A histidine edged by methionines and prolines is the landmark of this largely hydrophobic site on azurin, a small copper protein, here from Vitreoscilla. Facing it is a 77-residue minibinder with three helices. Every structure and binding outcome described here is computed, not measured.

Target sequence: MASSPEAASTPTSHTSQNDCEIALNGTDAMQFSLKQIEIPAHCTQATIHLSHTGKLPKTAMGHNVVITSQAHLRGVLSDGLQAGKEHEFVKPNDERVLAHSKLLGGGESDSITFDTALLKTEPYVFVCSFPGHSGPMRGTIVIQ

Starting binder: QSEGMRRLRALASMSEEEFVEFMYELVMLARIEKQGLPSLAEAALSPEEEEEYRKPFQLYHRDLAQEYRELEEEARQ

Here is the predicted structure of the unmutated complex.
Amino acid sequence: MASSPEAASTPTSHTSQNDCEIALNGTDAMQFSLKQIEIPAHCTQATIHLSHTGKLPKTAMGHNVVITSQAHLRGVLSDGLQAGKEHEFVKPNDERVLAHSKLLGGGESDSITFDTALLKTEPYVFVCSFPGHSGPMRGTIVIQ
Amino acid sequence: QSEGMRRLRALASMSEEEFVEFMYELVMLARIEKQGLPSLAEAALSPEEEEEYRKPFQLYHRDLAQEYRELEEEARQ
Repeated sequence: MASSPEAASTPTSHTSQNDCEIALNGTDAMQFSLKQIEIPAHCTQATIHLSHTGKLPKTAMGHNVVITSQAHLRGVLSDGLQAGKEHEFVKPNDERVLAHSKLLGGGESDSITFDTALLKTEPYVFVCSFPGHSGPMRGTIVIQ
Repeated sequence: QSEGMRRLRALASMSEEEFVEFMYELVMLARIEKQGLPSLAEAALSPEEEEEYRKPFQLYHRDLAQEYRELEEEARQ
């Protein structure tokens, strides 16, 4: 019973009603559109909408978004490279990975949804695991 | 060495010009598959497209080479 007595969704001065959803772009210049993803503290789940805004194909400039802790980032990337393109550069069933998108080519998009509880326990990051991209395509995730 | 490390080494060992040309070929092959084009000649990049892609591919080669060196150093411990 959550007959939301106060009219569940209250209007705000800014009308972004889906503040637990984050838009993220990856480009042909090998950049994410954000260096930090900020998730409001009220969100128990967050969704990242990844779009590849470039023109290059997946095989040449593929982008995904992989969510993992800073402590595990190196191992996740190394094992993803070893897993290869057949697994879109993410080790199958990698328990260190909170969520990951498909590998995208230009014009494609994908969304991932994950629980936010672990983000409060240690530093988390988002990264593209396509070979050569993890240096320029990474950022931090914070709860605010 | 894993297959991923062998691939990184091969790509990192190319000259920048060889790498850019290799990447142009990948774009053309992907066009054939995605758009159903009948030949490489019809999938060829225009001079304008080549110029547009050159800088990103050069940066990609540089970052691949750096990634390979970092992984190789870690393997030595």

The histidine is the target's H133, part of a loop running through F130 to P136. At the start, the binder's third helix lies along this loop and also reaches target M30, L56 and R74. The second helix meets target P57 and A60, and the first touches target L81. Each variant is built on the current lead, the best design so far, and compared with it.

## Variant 1: Y60->Q

Problem: What happens when Y60->Q replaces an aromatic ring on the binder's third helix with an amide?

Solution: Predicted binding is reduced. The tyrosine rests against target M30 and F130 through H133, and hydrogen bonds to the P131 backbone. With glutamine, the binder cannot be placed reliably, so lost ring packing is only a possible explanation. The starting design remains the current lead.

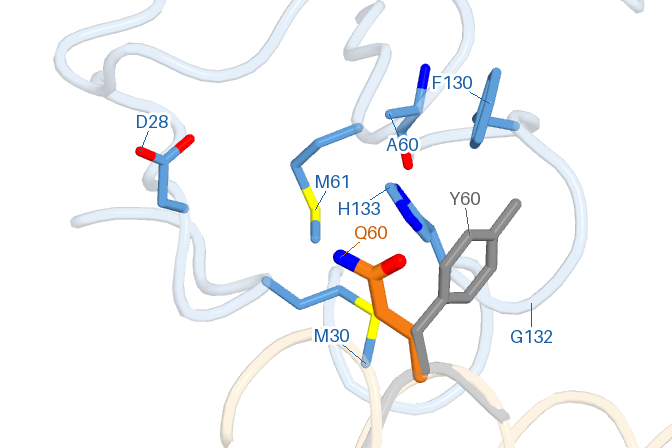
Y60->Q laid onto the earlier pose, with the old side chain gray, the new one orange and target residues including M30, F130 and H133 blue. These views use one predicted model apiece and draw its polar contacts as dashes; a bond that most other predictions lack is treated as absent in the text.

## Variant 2: V27->I and D63->W

Problem: How does the binder fare with V27->I on its second helix and D63->W on its third?

Solution: Predicted binding is greatly improved. Isoleucine keeps valine's contact with target P57 and extends to L56. Tryptophan touches target M30 and P136, as aspartate does, and adds G135. Elsewhere, binder L26 gains target A60, while binder Y60 stops packing against target P131. Both changes plausibly cover more nonpolar surface, but neither can be credited alone. Both are carried forward.

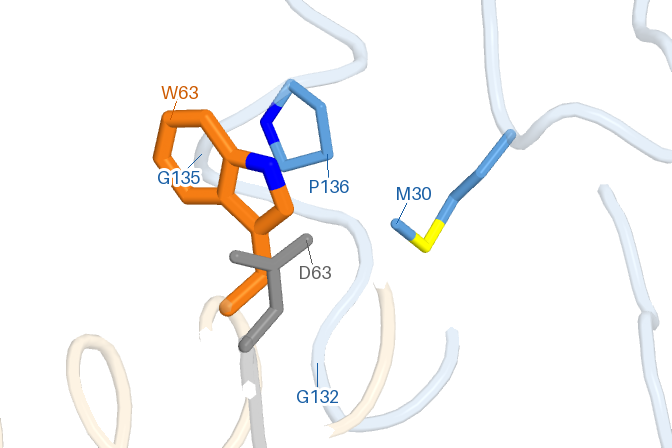
D63->W beside target M30, G132, G135 and P136.

## Variant 3: E74->D

Problem: Does E74->D, which shortens an acid near the end of the binder's third helix, make a difference?

Solution: The change is predicted to be advantageous. In the current lead, glutamate lies against target R74 without a salt bridge, whereas aspartate keeps the contact and forms one. The shorter chain may position its charge better. Although binder S2 loses touch with target Q82, this variant becomes the current lead.

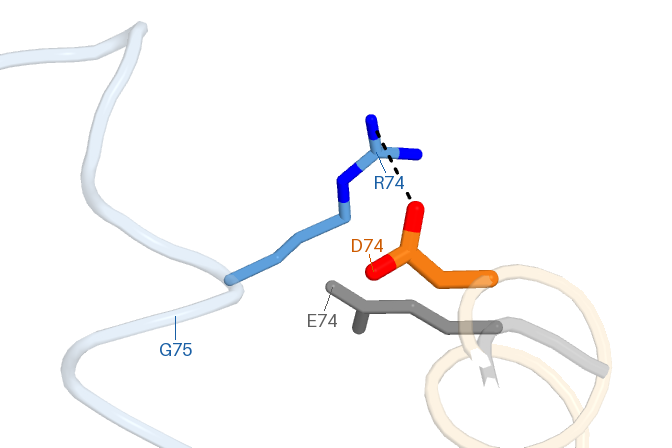
E74->D near target R74 and G75.

## Variant 4: W63->Q

Problem: What follows when W63->Q puts a smaller, polar residue on the binder's third helix?

Solution: Predicted binding is sharply reduced. Glutamine still meets target M30 and P136 but misses G135. Binder E67 also loses its packing against target G132 and its hydrogen bonds to S134. The broad indole ring probably covers this loop better and steadies its neighbors, so W63 stays.

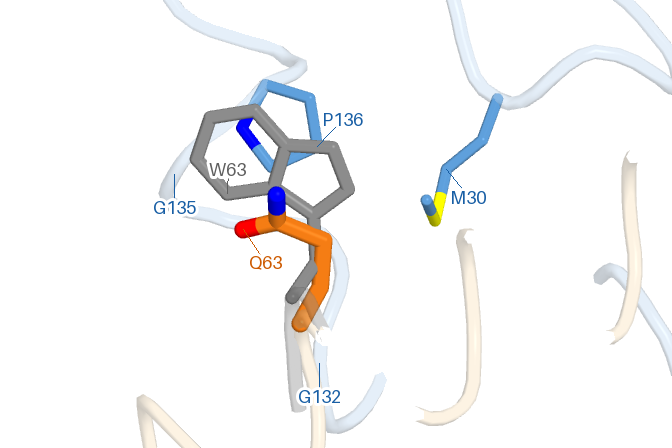
W63->Q with target M30, G132, G135 and P136.

## Variant 5: I27->A

Problem: What is the effect of I27->A, which trims a side chain on the binder's second helix to a methyl group?

Solution: It is predicted to be very damaging. Isoleucine sits against target L56 and P57, while alanine only grazes L56. Among other shifts, binder E52 loses its salt bridge to target K55, and binder E3 approaches the similarly charged target E86. Position 27 appears to need hydrophobic reach, and it keeps its isoleucine.

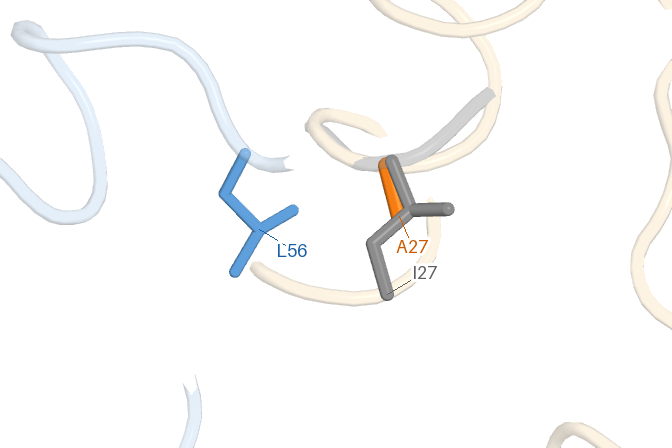
I27->A near target L56, with the old binder laid onto the new pose.

## Variant 6: Y60->F

Problem: Y60->F keeps the binder's ring but removes its hydroxyl. How does that play out?

Solution: Predicted binding is much reduced. Phenylalanine retains target M30, G132 and H133 and adds F130, but the hydrogen bond to the P131 backbone disappears. The binder shifts, and its E67 loses packing with target G132 and hydrogen bonds to S134. This suggests that a polar tip helps hold the helix in register. The change is dropped.

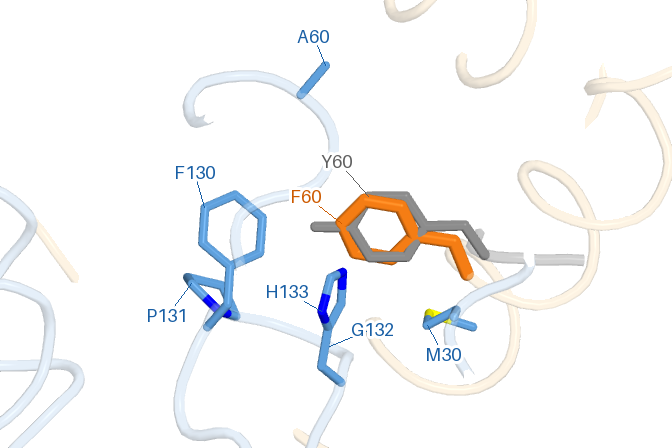
Y60->F among target M30, A60 and F130 through H133.

## Variant 7: M5->A

Problem: How does the design respond to M5->A, a smaller side chain on the binder's first helix?

Solution: This change is predicted to be highly damaging. Both residues merely brush target L81. Binder S2 and L8 gain contact with target Q82 and L81 respectively, while binder E67 loses its hydrogen bond to the target's S134 backbone. These small shifts do not explain so large an effect. M5 is retained.

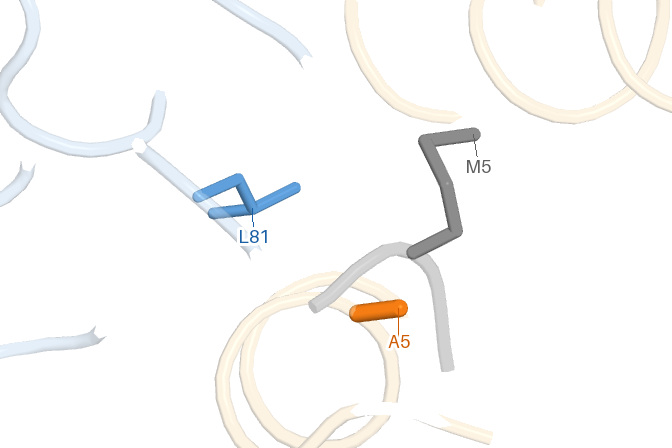
M5->A next to target L81.

## Variant 8: Y60->E

Problem: What does a negative charge do when Y60->E introduces it on the binder's third helix?

Solution: Predicted binding is strongly reduced. Glutamate touches target M30 and H133, but gives up G132 and the hydrogen bond to the P131 backbone. Binder L26 and E52 also lose their target contacts. A carboxylate cannot donate a hydrogen bond and is costly to bury, which may account for the result. The current lead stands.

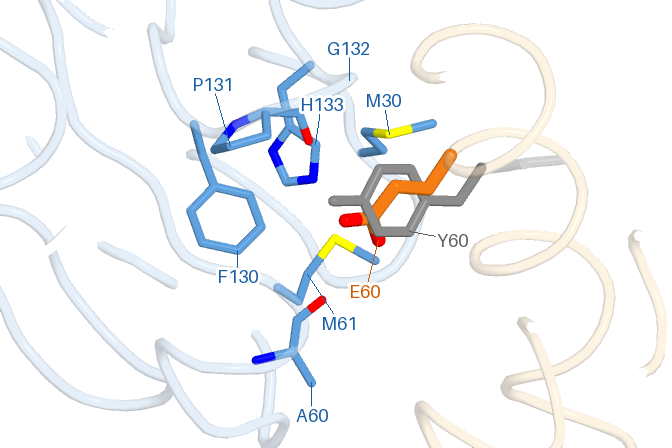
Y60->E with target residues including M30, P131, G132 and H133.

## Variant 9: L64->F

Problem: L64->F exchanges a branched side chain for an aromatic one on the binder's third helix. What is the result?

Solution: The exchange is predicted to be severely damaging. Leucine lies against target G132, where the lack of a side chain allows a close approach to the backbone. A rigid ring may not fit, but the variant yields no dependable model of the complex in which to check. Leucine stays.

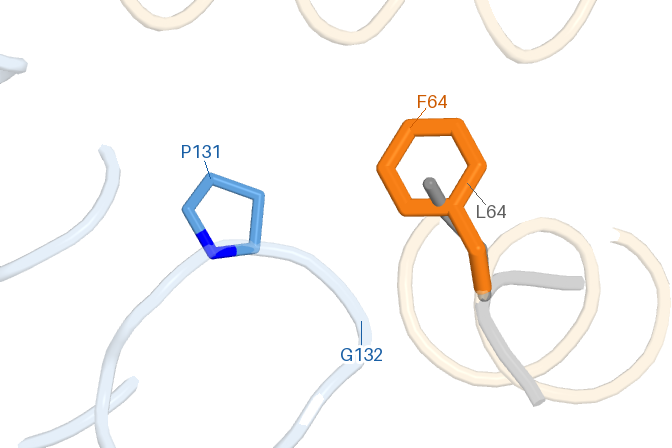
L64->F beside target P131 and G132.

## Variant 10: E52->W

Problem: What comes of E52->W, which trades an acid on the binder's third helix for a large ring?

Solution: Predicted binding is greatly reduced. Glutamate forms a salt bridge with target K55, whereas tryptophan finds no lasting partner. Binder E67 also loses its hydrogen bond to the target's S134 backbone. The added bulk seems to offer nothing in return for the charge pair, and it is not adopted.

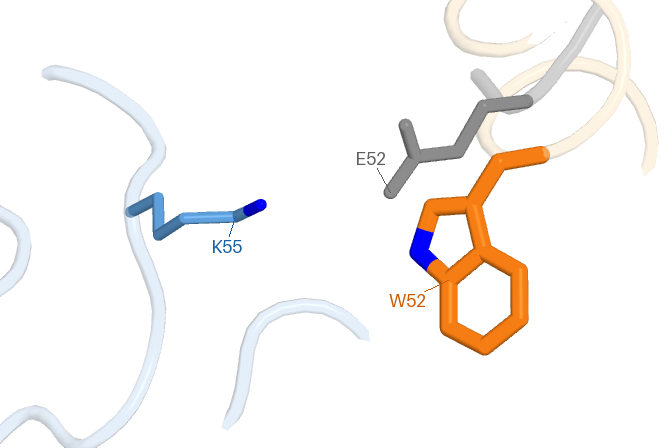
E52->W near target K55.

## Variant 11: E52->D

Problem: How does E52->D compare with the current lead, given the same charge on a shorter binder side chain?

Solution: It is predicted to be damaging. Aspartate loses the salt bridge to target K55 and makes no stable contact of its own. Farther along, binder D74 stops packing against target R74, though binder E70 gains a hydrogen bond there. Reach apparently matters as well as charge, so E52 remains.

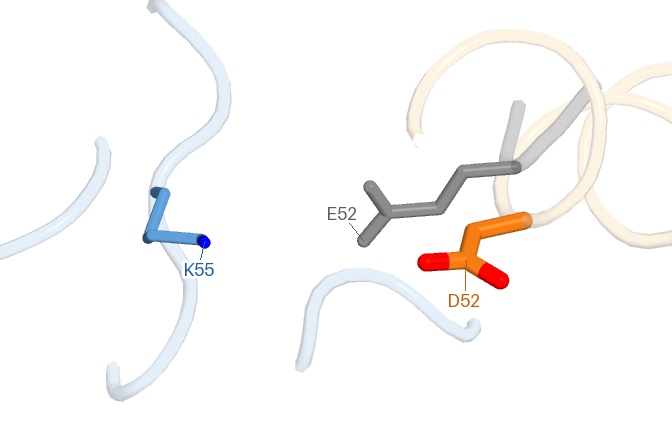
E52->D alongside target K55.

## Variant 12: L26->F

Problem: Where does L26->F, a larger hydrophobic residue on the binder's second helix, leave the design?

Solution: Predicted binding is reduced by a wide margin. Phenylalanine keeps leucine's contact with target A60 and adds T59, but binder E67 loses its packing against target G132 and its bond to the S134 backbone. The ring may gain local contact at the expense of fit elsewhere. The current lead keeps L26.

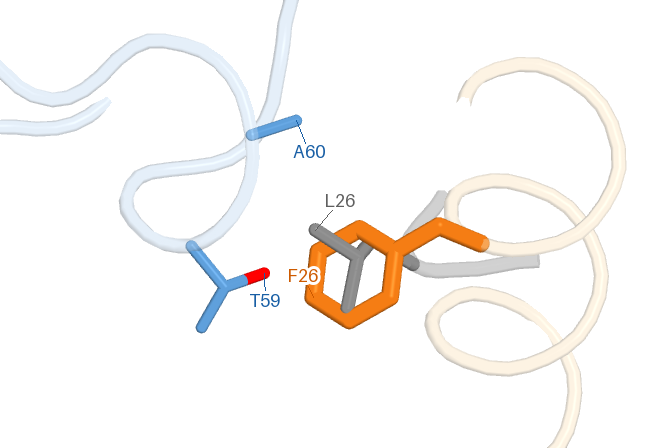
L26->F with target T59 and A60.

## Variant 13: P56->A

Problem: What happens when P56->A removes a proline from the binder's third helix?

Solution: The change is predicted to be very damaging. Either residue only skims target D28, but with alanine, binder E52 loses its salt bridge to target K55. Although alanine usually suits helices, proline may set a useful local shape here. The direct contacts offer no explanation, and the proline is kept.

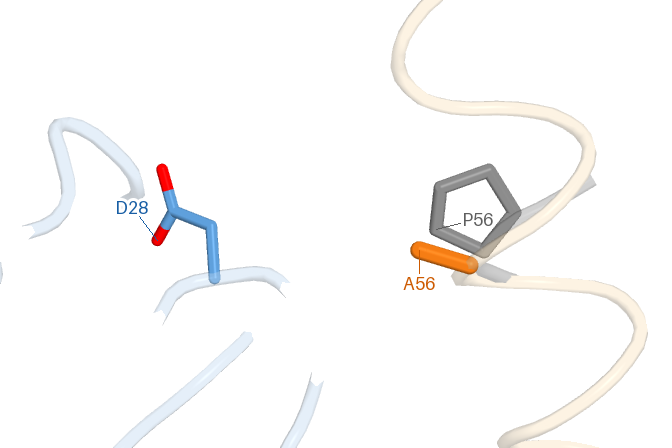
P56->A close to target D28.

## Variant 14: K34->L

Problem: K34->L makes a charged position on the binder's second helix nonpolar. How does it fare?

Solution: Predicted binding is heavily reduced. Lysine has no consistent contact with the target, and the leucine variant's placement is uncertain, so contacts cannot account for the loss. K34 stays.

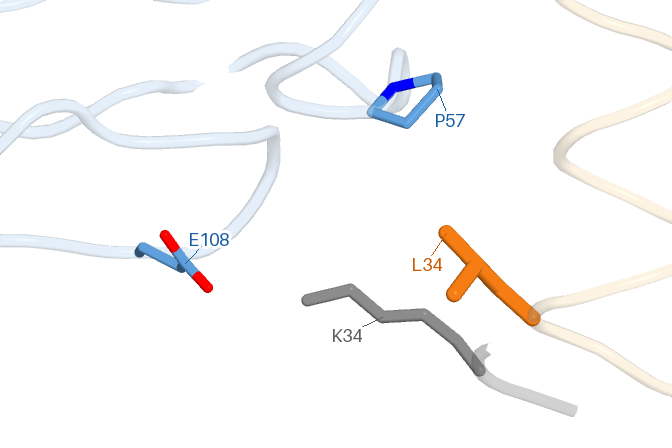
K34->L with target P57 and E108.

## Variant 15: Y60->Q

Problem: What does Y60->Q do in a binder that now carries I27, W63 and D74?

Solution: Predicted binding is greatly improved. Glutamine keeps target M30 and H133, leaves G132, and replaces tyrosine's hydrogen bond to the P131 backbone with bonds to target H133 and the A60 backbone. Binder R7 gains a salt bridge to target E86, while also lying against the positively charged K85. Binder E52 loses target K55, binder W63 loses target M30, and binder L64 loses target G132.

The same change is predicted to be damaging in the starting design, so context matters. Perhaps the intervening changes secure the binder enough for a flexible amide to find its partners. This variant becomes the current lead.

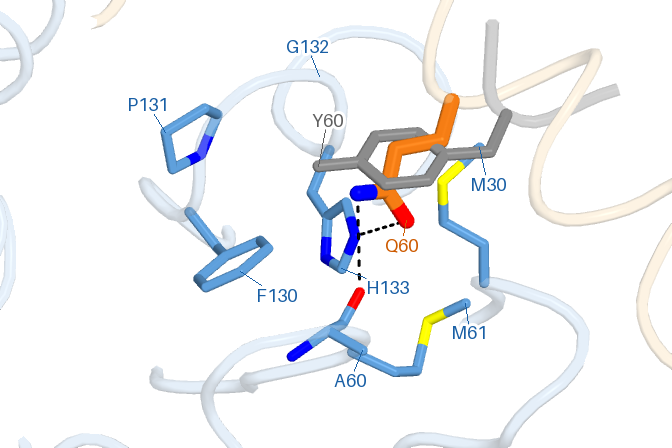
Y60->Q among target residues including M30, A60, P131 and H133.

## Variant 16: F57->H

Problem: How does a smaller, more polar ring behave when F57->H places it on the binder's third helix?

Solution: Predicted binding is essentially unchanged. Phenylalanine contacts target L56, A60 and M61, and histidine keeps only A60. Binder I27 now reaches target A60 too, and binder Q60 moves its hydrogen bonding to the target's P131 backbone. These adjustments may offset the lost packing. The current lead retains F57.

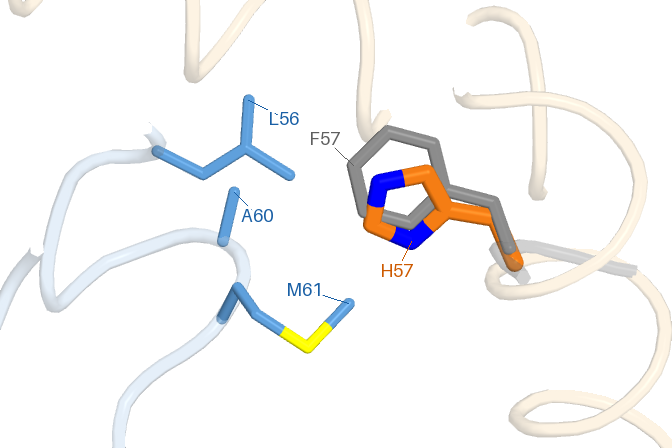
F57->H beside target L56, A60 and M61.

## Variant 17: L8->M

Problem: What is the effect of L8->M, a longer, more flexible side chain on the binder's first helix?

Solution: It is predicted to be tolerated, with no clear gain. Methionine keeps leucine's contact with target L81 and adds P131. Binder E73 gains a salt bridge to target R74, while binder Q60 trades its hydrogen bonds to target A60 and H133 for bonding to the P131 backbone. Gains and losses seem to balance, and L8 stays.

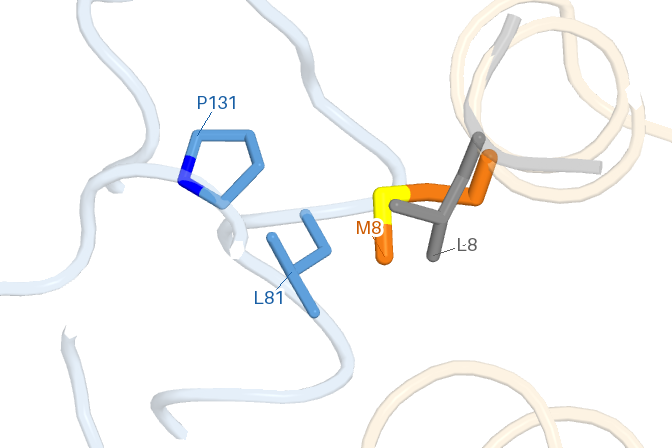
L8->M near target L81 and P131.

## What this target wants

The best design overall is variant 15, which combines V27->I, Y60->Q, D63->W and E74->D. Its interface is modelled with confidence, and its predicted binding is greatly improved over the start.

Final binder: QSEGMRRLRALASMSEEEFVEFMYELIMLARIEKQGLPSLAEAALSPEEEEEYRKPFQLQHRWLAQEYRELEEDARQ

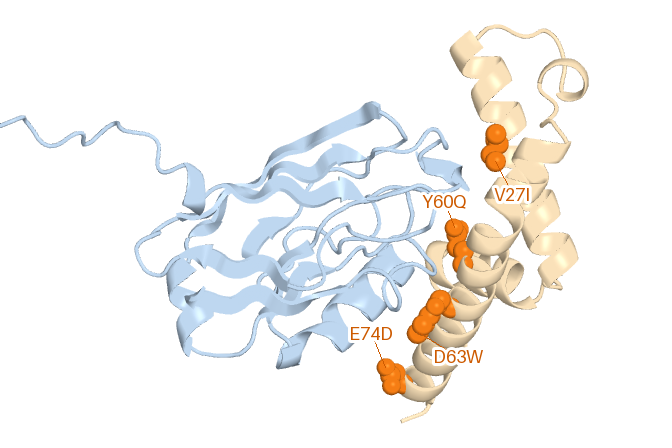
The whole final complex, with the target pale blue, the binder pale orange and side chains that differ from the start as orange spheres.

The predictions favor well-fitted hydrophobic cover for the target's loops: isoleucine at binder position 27 against target L56 and P57, and tryptophan at binder 63 across target G132, G135 and P136. At binder 60, they favor a neutral side chain that can donate a hydrogen bond. Glutamine does best once I27, W63 and D74 are present, while tyrosine is preferred in the starting design. Around this core, binder E67 hydrogen bonds to target G132 and S134, and a short acid at binder 74 pairs with target R74.

On the binder, the predictions allow histidine at 57 and methionine at 8. They argue against alanine at 27, glutamine at 63, phenylalanine or glutamate at 60, and phenylalanine in place of leucine at 26 or 64. They also favor keeping binder M5, K34, E52 and P56, even though these residues make little or no direct contact with the target.